Side-chain substitutions in a minibinder designed against a TraB/GumN family protein

The target was a TraB/GumN family protein with the sequence: MRRWMLPVLFLALAALSPSAGAAPADVEVMIVGTYHMANPGRDIHNAHADDVLAPRRQRELADVAAHLARFEPTRVAVEWPADLAATRYAAYLGGTLGESRNEVVQLGFRLAKLAGLREVDGLDVEGDFPYAAVETYAKAHGQQAILADANAQVEAFVRAMQAKIDADTVADVLRFLNDPARIARDNAFYRQMLRIGAGAQQPGVDLLTDWYKRNFAICANLVQRARAGDRVVVFYGAGHAFLLRQCVQEMPGYRLVEANGYLP

The starting design was a 73-residue minibinder with the sequence: MDTKEDVYEFFASRVLRMIKNRSLHPSAVESISIFKKRVMASDLSQSEVYDHRDELENLDPLEFRMYVKEVQK

The predicted pose of the binder on its target:
């Protein structure tokens, strides 16, 4: 009877691969979670809303872009559809875009222009988010307290972020949003959706599945555009940070670079 | 050529699409007329109108749902 010694030997030879660290990455990706600098509700309801076009904020944004530029990006990717990003970046470079408070312009286009890039990649795709089905099920099955808890956690995060916007620099807000431990905690809302449902009725699973599908589609747009040697900075609303970071960390030949190492 | 009407139409269209795909409860339709009144009554400049449309587009479904709830308050 032949022994399986050869399979054991092959496993030992596989263990001789370099183990001192990860193989050199072909693509390096920095995910920069952002906040909505124009804040649509604030312009209509709050005369004291922060204005990123103010001279102080413009100096802070220039300082952020200069520090992010030390990463030497070869691509900048943003939270707009591809055609919109391309059209508006061309207008931005041509001086015809006009004033904009949007974080894609104030961070993404600013960095891309500073880095001499002729294009910006728009990665966004539409997706479903069947939250009404979750609410309907929770109400019918006595699960409203689970949703109330999850919503209270989101509201607390929004208050903490607003307090930093009111008191601190743009870099300080970005550092807050891009802290890995906070990113993991902030994703808890989506994980709590797993509690909503039972048996053949799983609206929480369905919602989370659609959220993952959208974020994987965004990541696929990144992966299908990036080439070996690329250094990519991705600007996306902070709610996407967990899944986009996970995608990069798990993608063969990719390395996640922490944004907070490149802030003033 | 974007106007306050374009911002309103974008908001209304997104609310209706999100009701259709079950991202919003049908009662969210009430936010459409409230939003219209607020936008039309505002003194937003042309650039501020563009900023509002762009930010509404950038909101993910959860953020947009929260925004709709704020409109209804």
């Amino acid at each position: 009877m032949r022994r399986w010694m050869l399979p054991v030997l092959f496993l030992a030879l596989a263990a001789l691969s370099p183990s001192a660290g990860a193989a050199p990455a072909d693509v390096e990706v920095m995910i920069v979670g952002t906040y909505h600098m124009a804040n649509p509700g604030r312009d209509i309801h709050n005369a004291h809303a922060d204005d990123v076009l103010a001279p102080r904020r413009q100096r802070e944004l220039a300082d952020v872009a200069a520090h992010l530029a030390r990463f030497e990006p070869t691509r900048v990717a943003v939270e707009w559809p591809a055609d919109l990003a391309a059209t508006r970046y061309a207008a931005y470079l041509g001086g015809t875009l006009g004033e904009s408070r949007n974080e894609v312009v104030q961070l993404g286009f600013r960095l891309a222009k500073l880095a001499g890039l002729r294009e910006v990649d728009g990665l966004d795709v539409e997706g479903d988010f069947p939250y009404a089905a979750v609410e309907t099920y929770a109400k019918a099955h006595g699960q409203q307290a689970i949703l109330a808890d999850a919503n209270a956690q989101v509201e607390a995060f929004v208050r903490a972020m607003q307090a930093k916007i009111d008191a601190d620099t743009v870099a300080d807000v970005l550092r807050f949003l891009n802290d890995p431990a906070r990113i993991a905690r902030d994703n808890a809302f989506y994980r709590q959706m797993l509690r909503i449902g039972a048996g053949a009725q799983q609206p929480g699973v369905d919602l989370l599945t659609d959220w993952y599908k959208r974020n994987f589609a965004i990541c696929a747009n990144l992966v299908q555009r990036a080439r070996a040697g690329d250094r990519v900075v991705v600007f996306y609303g902070a709610g996407h940070a967990f899944l986009l970071r996970q995608c990069v960390q798990e993608m063969p030949g990719y390395r996640l670079v922490e944004a907070n190492g490149y802030l003033p | 050529m974007d106007t306050k009407e374009d911002v309103y139409e974008f908001f209304a269209s997104r609310v209706l699409r999100m009701i259709k795909n079950r991202s919003l409860h049908p009662s969210a339709v009430e936010s459409i007329s409230i939003f219209k009144k607020r936008v039309m009554a505002s003194d937003l400049s042309q650039s501020e109108v563009y900023d509002h449309r762009d930010e509404l587009e950038n909101l993910d479904p959860l953020e947009f749902r929260m925004y709709v709830k704020e409109v209804q308050k």

All structures and effects described here were predicted by a structural model and, however plausible, have not been verified by measurement.

The first variant carried Y67→F in helix 4 of the binder, where the tyrosine had rested against target P40. With this edit, predicted affinity stayed about level with that of the parent sequence, meaning the best design so far, and the edit was not kept. The phenylalanine retained the P40 contact and also met target H45, which suggested that the hydroxyl group contributed little.

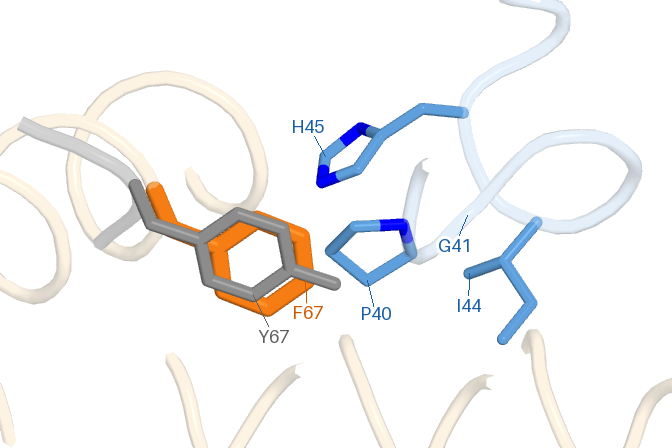
Y67→F near target P40, I44 and H45, with the old side chain in gray, the new one in orange and target residues in blue. In every panel, a dashed line is a polar contact in that particular model; the text follows the consensus of the predictions, so the two can differ.

The edit L24→Q concerned a binder loop leucine that only grazed target A132. It was predicted to harm binding severely and was discarded. The variant could not be placed on the target with confidence. So slight a contact did not explain the loss, although the leucine may have supported the shape of the loop in a way that a polar glutamine could not.

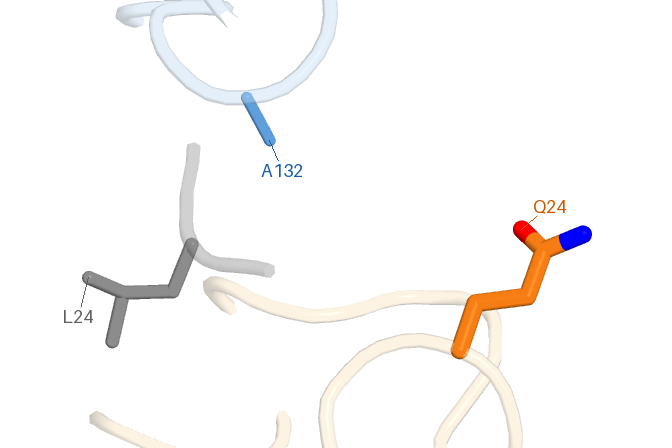
L24→Q beside target A132, with the variant laid onto the pose of the parent sequence.

In the same loop, S23→F replaced a serine that had hydrogen-bonded to the backbone of target F129. This variant was modelled as binding far more loosely than the parent sequence, and no reliable complex emerged. A phenylalanine side chain cannot form the serine's hydrogen bond, and its ring was probably too large for a position so close to the target's main chain.

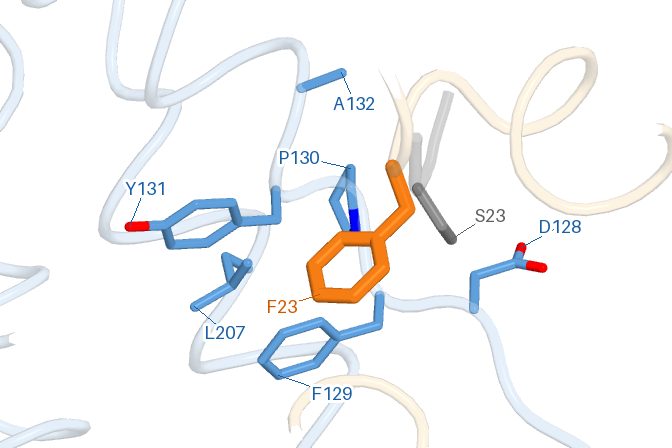
S23→F superimposed on the pose of the parent sequence, near target D128, F129, Y131 and A132.

P61→D altered a helix 4 proline that had packed against target F129. The change greatly weakened predicted binding, leaving no dependable arrangement of the two chains. The likely cost lay in putting a charged carboxylate against an aromatic surface, perhaps compounded by the loss of the proline's rigidity.

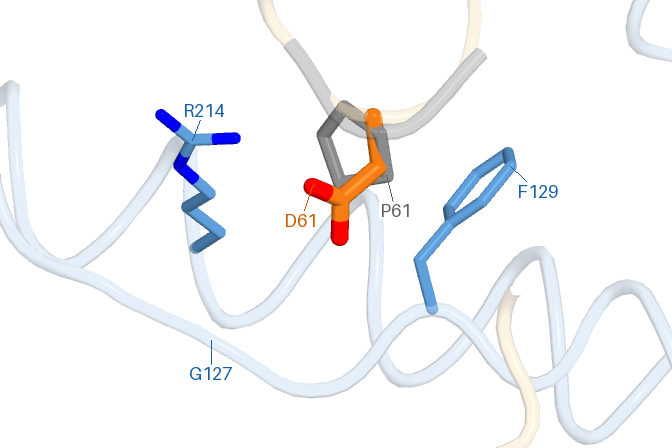
P61→D with target G127, F129 and R214.

Y67→G removed the binder side chain that lay against target P40. When assessed in the model, the variant fell far short of the parent sequence, and its position on the target was uncertain. Since phenylalanine had been tolerated here, the loss probably reflected the missing ring, the tendency of glycine to destabilize a helix, or both.

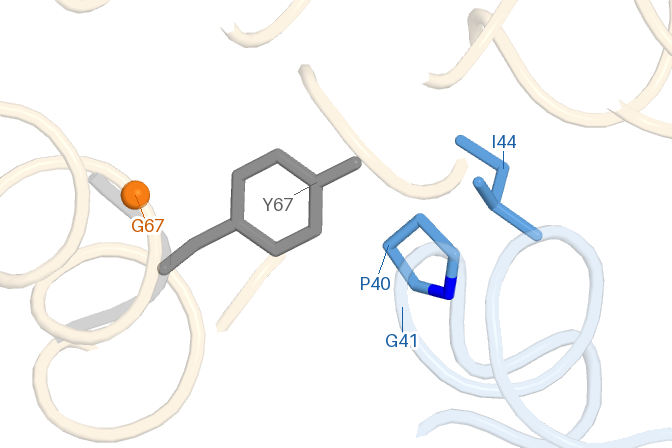
Y67→G overlaid on the pose of the parent sequence, beside target P40, G41 and I44.

R65→I exchanged a helix 4 arginine that had packed against target Y131 and formed a salt bridge with target E135. Following this edit, predicted affinity rose, and the variant became the parent sequence. The isoleucine contacted both F129 and Y131 of the target, while binder K69 took up the salt bridge to E135. A branched hydrocarbon apparently suited these two aromatic residues better, and the charge pairing survived through a lysine one helical turn away.

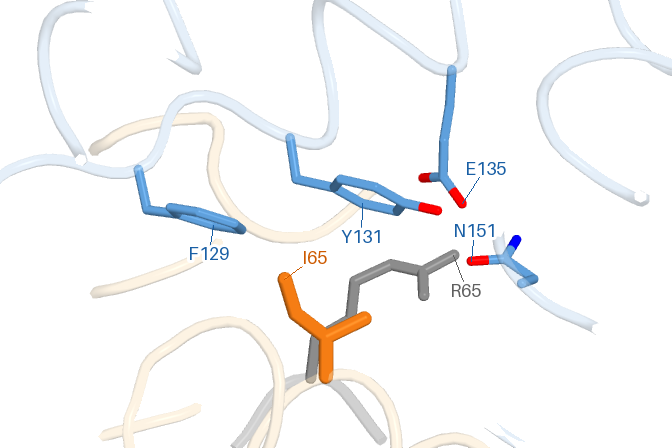
R65→I among target F129, Y131, E135 and N151.

Attention then turned to N58→S in helix 3, where the asparagine had hydrogen-bonded to target W80. The edit made no appreciable difference to modelled binding and was not retained. The serine only brushed target H36, E79, W80 and N102, and binder L44 lost its contact with target D43. The asparagine's hydrogen bond therefore seemed dispensable in this setting.

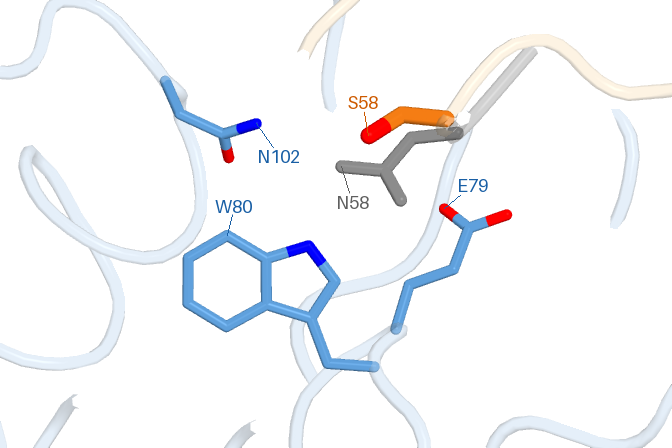
N58→S with target E79, W80 and N102.

Y50→Q replaced a helix 3 tyrosine that had made no persistent contact with the target. The resulting binder was predicted to bind far more tightly, and the edit was carried forward alongside R65→I. The glutamine itself made only glancing contact with target R88. Elsewhere, binder R17 gained a salt bridge to target E126 and binder E57 packed against target L84, although binder R14 came near the similarly charged target R214. Binder D60 no longer sat close to the acidic target E79, and hydrogen bonds from binder D60 to target H240 and from binder S47 to target R101 disappeared. The glutamine's own contact could hardly account for so large a gain; removing the bulky ring may have let the wider interface settle more favorably.

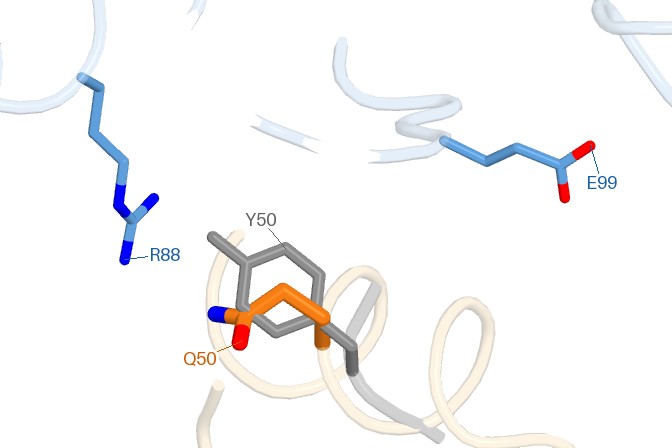
Y50→Q near target R88 and E99.

E57→V altered a helix 3 glutamate that lay against target W80 and L84. The change was neutral for predicted binding and was not adopted. The valine kept only the L84 contact, while binder E55 gained packing with target P40 and binder D54 lost packing with target N102. These small shifts may have offset one another, and the position did not appear to need a charge.

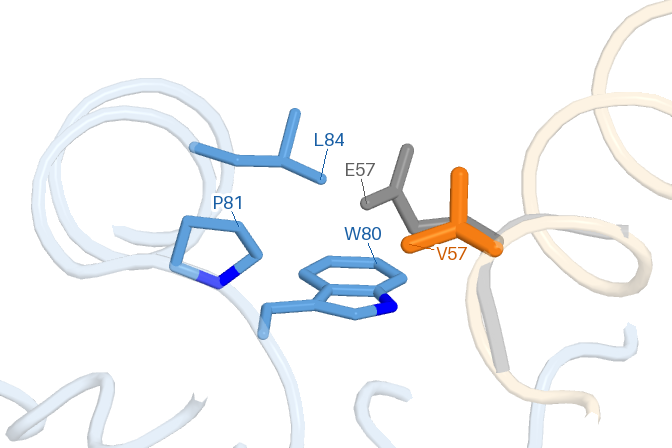
E57→V beside target W80, P81 and L84.

D43→L fell in a binder loop, at an aspartate with no lasting target contact. In the computed assessment, this variant performed much worse than the parent sequence and yielded no trustworthy binding pose. The interface contacts offered no explanation. Aspartate often stabilizes turns through local hydrogen bonds, so the leucine may have disturbed the binder's own structure.

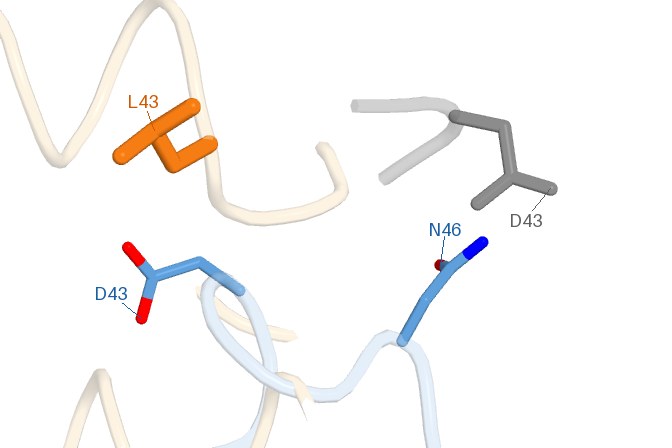
Binder edit D43→L laid onto the pose of the parent sequence, near target D43 and N46.

E55→Y replaced a helix 3 glutamate that had hydrogen-bonded to target H36, N102 and the backbone of A38. It had also packed against H36 and A38, and sat close to the negatively charged target E103. With the substitution, predicted affinity increased, and this variant became the parent sequence. The tyrosine packed against target H36, A38 and P40 without keeping those hydrogen bonds. Binder H52 gained contact with target P40, binder Q50 bonded to the backbone of target L97, and binder R53 approached the like charge of target R88. Binder R38 left target I44, and binder N58 lost a bond to the backbone of target E79. Broader packing and relief of the repulsion from E103 probably outweighed the losses.

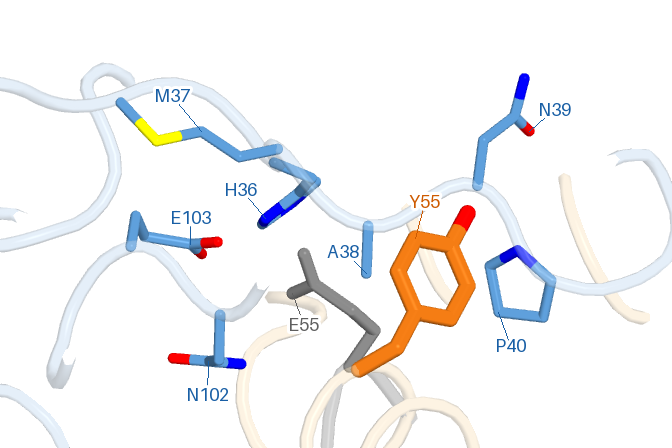
E55→Y among target H36, A38, P40, N102 and E103.

The next edit considered was D2→K, near the binder's amino terminus, where the aspartate formed a salt bridge with target R88. It impaired predicted binding and was set aside. The lysine found no steady partner, and several distant contacts changed: binder R17 lost its salt bridge to target E126, for example, while binder R38 returned to target I44. Placing a positive charge near R88 may have mattered more than simply losing the original salt bridge.

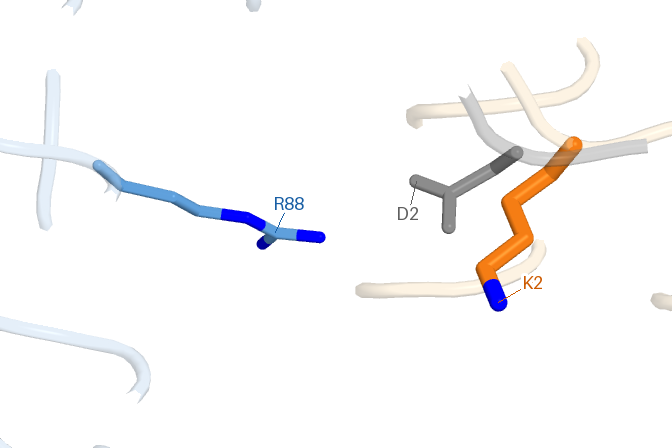
D2→K beside target R88.

D54→M changed a helix 3 aspartate that packed against target W80 and N102, paired with target R88, and bonded through its backbone to N102. The variant was expected to bind much as the parent sequence did, and it was not taken further. The methionine packed against all three target residues. Binder D2 lost its salt bridge to R88, while binder Q50 and D51 gained hydrogen bonds to the target's E99 backbone and S100, respectively. The new contacts apparently compensated for the loss of both salt bridges.

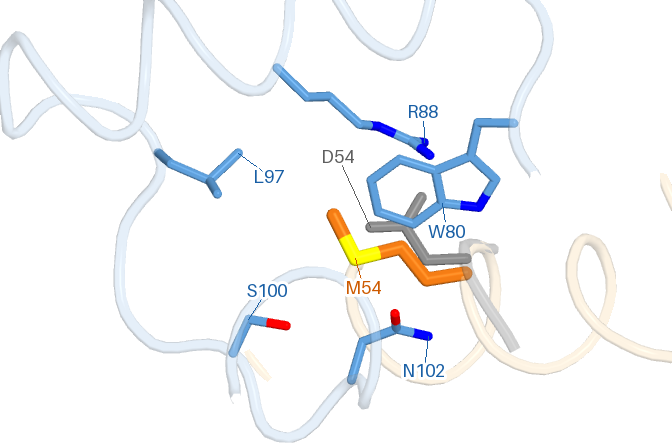
D54→M with target W80, R88, S100 and N102.

R17→K substituted the helix 1 arginine that paired with target E126. This change had essentially no effect on computed binding, so the arginine stayed. The lysine formed the same salt bridge, suggesting that either basic side chain could serve.

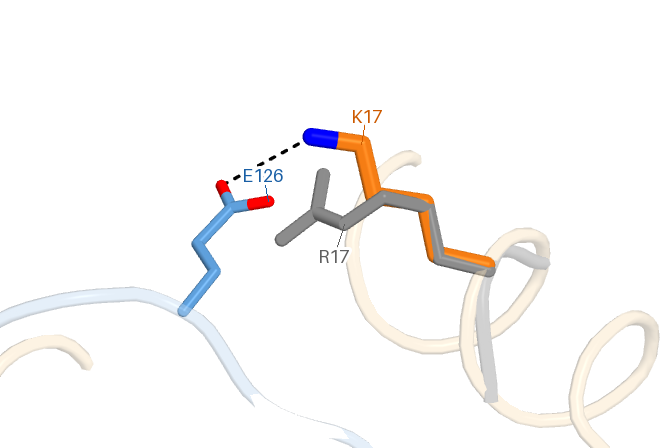
R17→K beside target E126.

H52→F exchanged a helix 3 histidine that rested on target P40. On evaluation, its predicted performance matched that of the parent sequence, which remained unchanged. The phenylalanine also lay against P40, and binder D54 lost its backbone hydrogen bond to target N102. Either flat ring seemed able to cover the proline, with no evident reward for greater hydrophobicity.

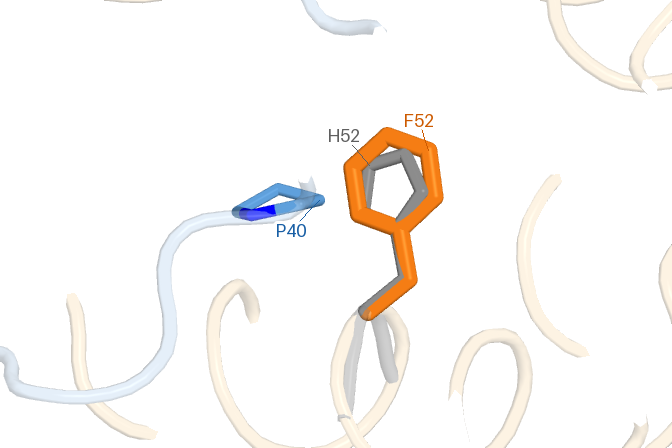
H52→F beside target P40.

N58→S was examined again in the current parent sequence, where the asparagine now hydrogen-bonded to target W80, N102 and E103. Predicted affinity held roughly steady, and the edit was again left out. The serine kept the bonds to W80 and N102, while binder Q50 gained packing with target L97 and binder P61 with target R214. A smaller polar residue thus appeared sufficient in both backgrounds.

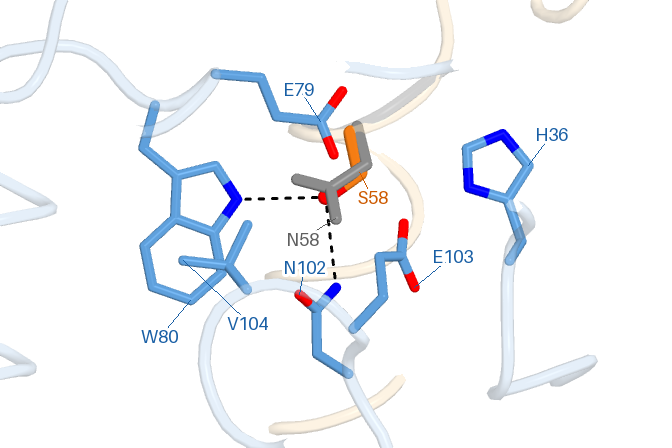
N58→S among target H36, W80, N102 and E103.

N58→Y replaced the same asparagine, with its hydrogen bonds to target W80, N102 and E103. In the model this edit hurt binding, and it was not kept. The tyrosine instead packed against target W80, P81 and L84, and the binder shifted on the target. Binder R38 and S47 gained contacts, but the salt bridges from binder D2 to target R88 and from binder R17 to target E126 were lost. Given the tolerance of serine, the bulk of the ring was a likelier cause than the missing hydrogen bonds.

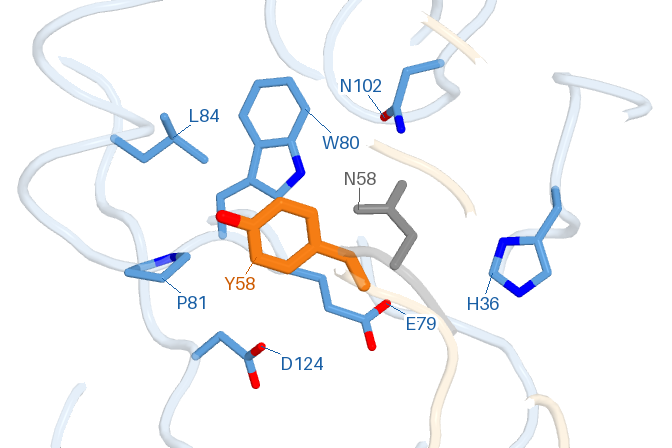
N58→Y with target W80, P81, L84 and N102.

The best design overall carried Y50→Q + E55→Y + R65→I. It was predicted to bind far better than the starting design, and its interface was modelled with confidence. Its sequence was: MDTKEDVYEFFASRVLRMIKNRSLHPSAVESISIFKKRVMASDLSQSEVQDHRDYLENLDPLEFIMYVKEVQK

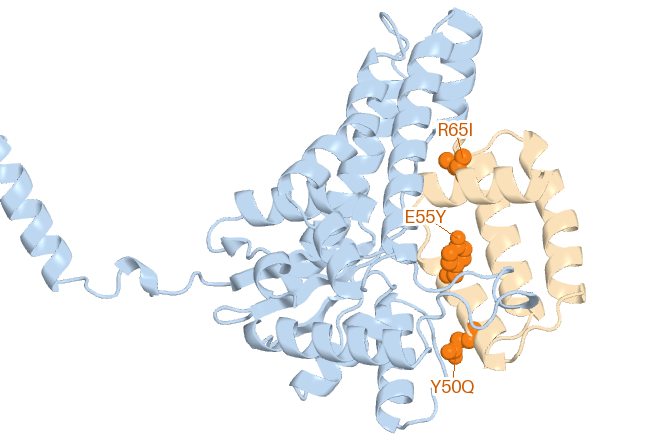
The whole final complex, with the target in pale blue, the binder in pale orange and the side chains that differ from the start as orange spheres.

Taken together, the predictions favored an interface carried by binder helices 3 and 4 and the loop after helix 1. On helix 4, they favored nonpolar residues at P61, L62 and I65 against the aromatic surface formed by target F129, Y131, F189 and W211, with binder K69 supplying the charge for target E135. On helix 3, they favored tyrosine over glutamate at position 55, facing target H36, A38 and P40, glutamine over tyrosine at position 50, and a small polar residue at position 58. In the loop, binder S23 provided a compact hydrogen-bonding partner for the target backbone. Binder D51 and E63 engaged target R101 and H36, respectively, but like L62 were never varied, so their importance was inferred from contacts alone.

The model accepted either basic residue at binder position 17, either tested ring at positions 52 and 67, and the nonpolar replacements at positions 54 and 57, all without clear gain. It disfavored large rings at positions 23 and 58, a negative charge at position 61 and a positive charge at position 2. It also strongly disfavored glycine at position 67, glutamine at position 24 and leucine at position 43, indicating that binder residues with little or no target contact could still matter greatly to predicted binding.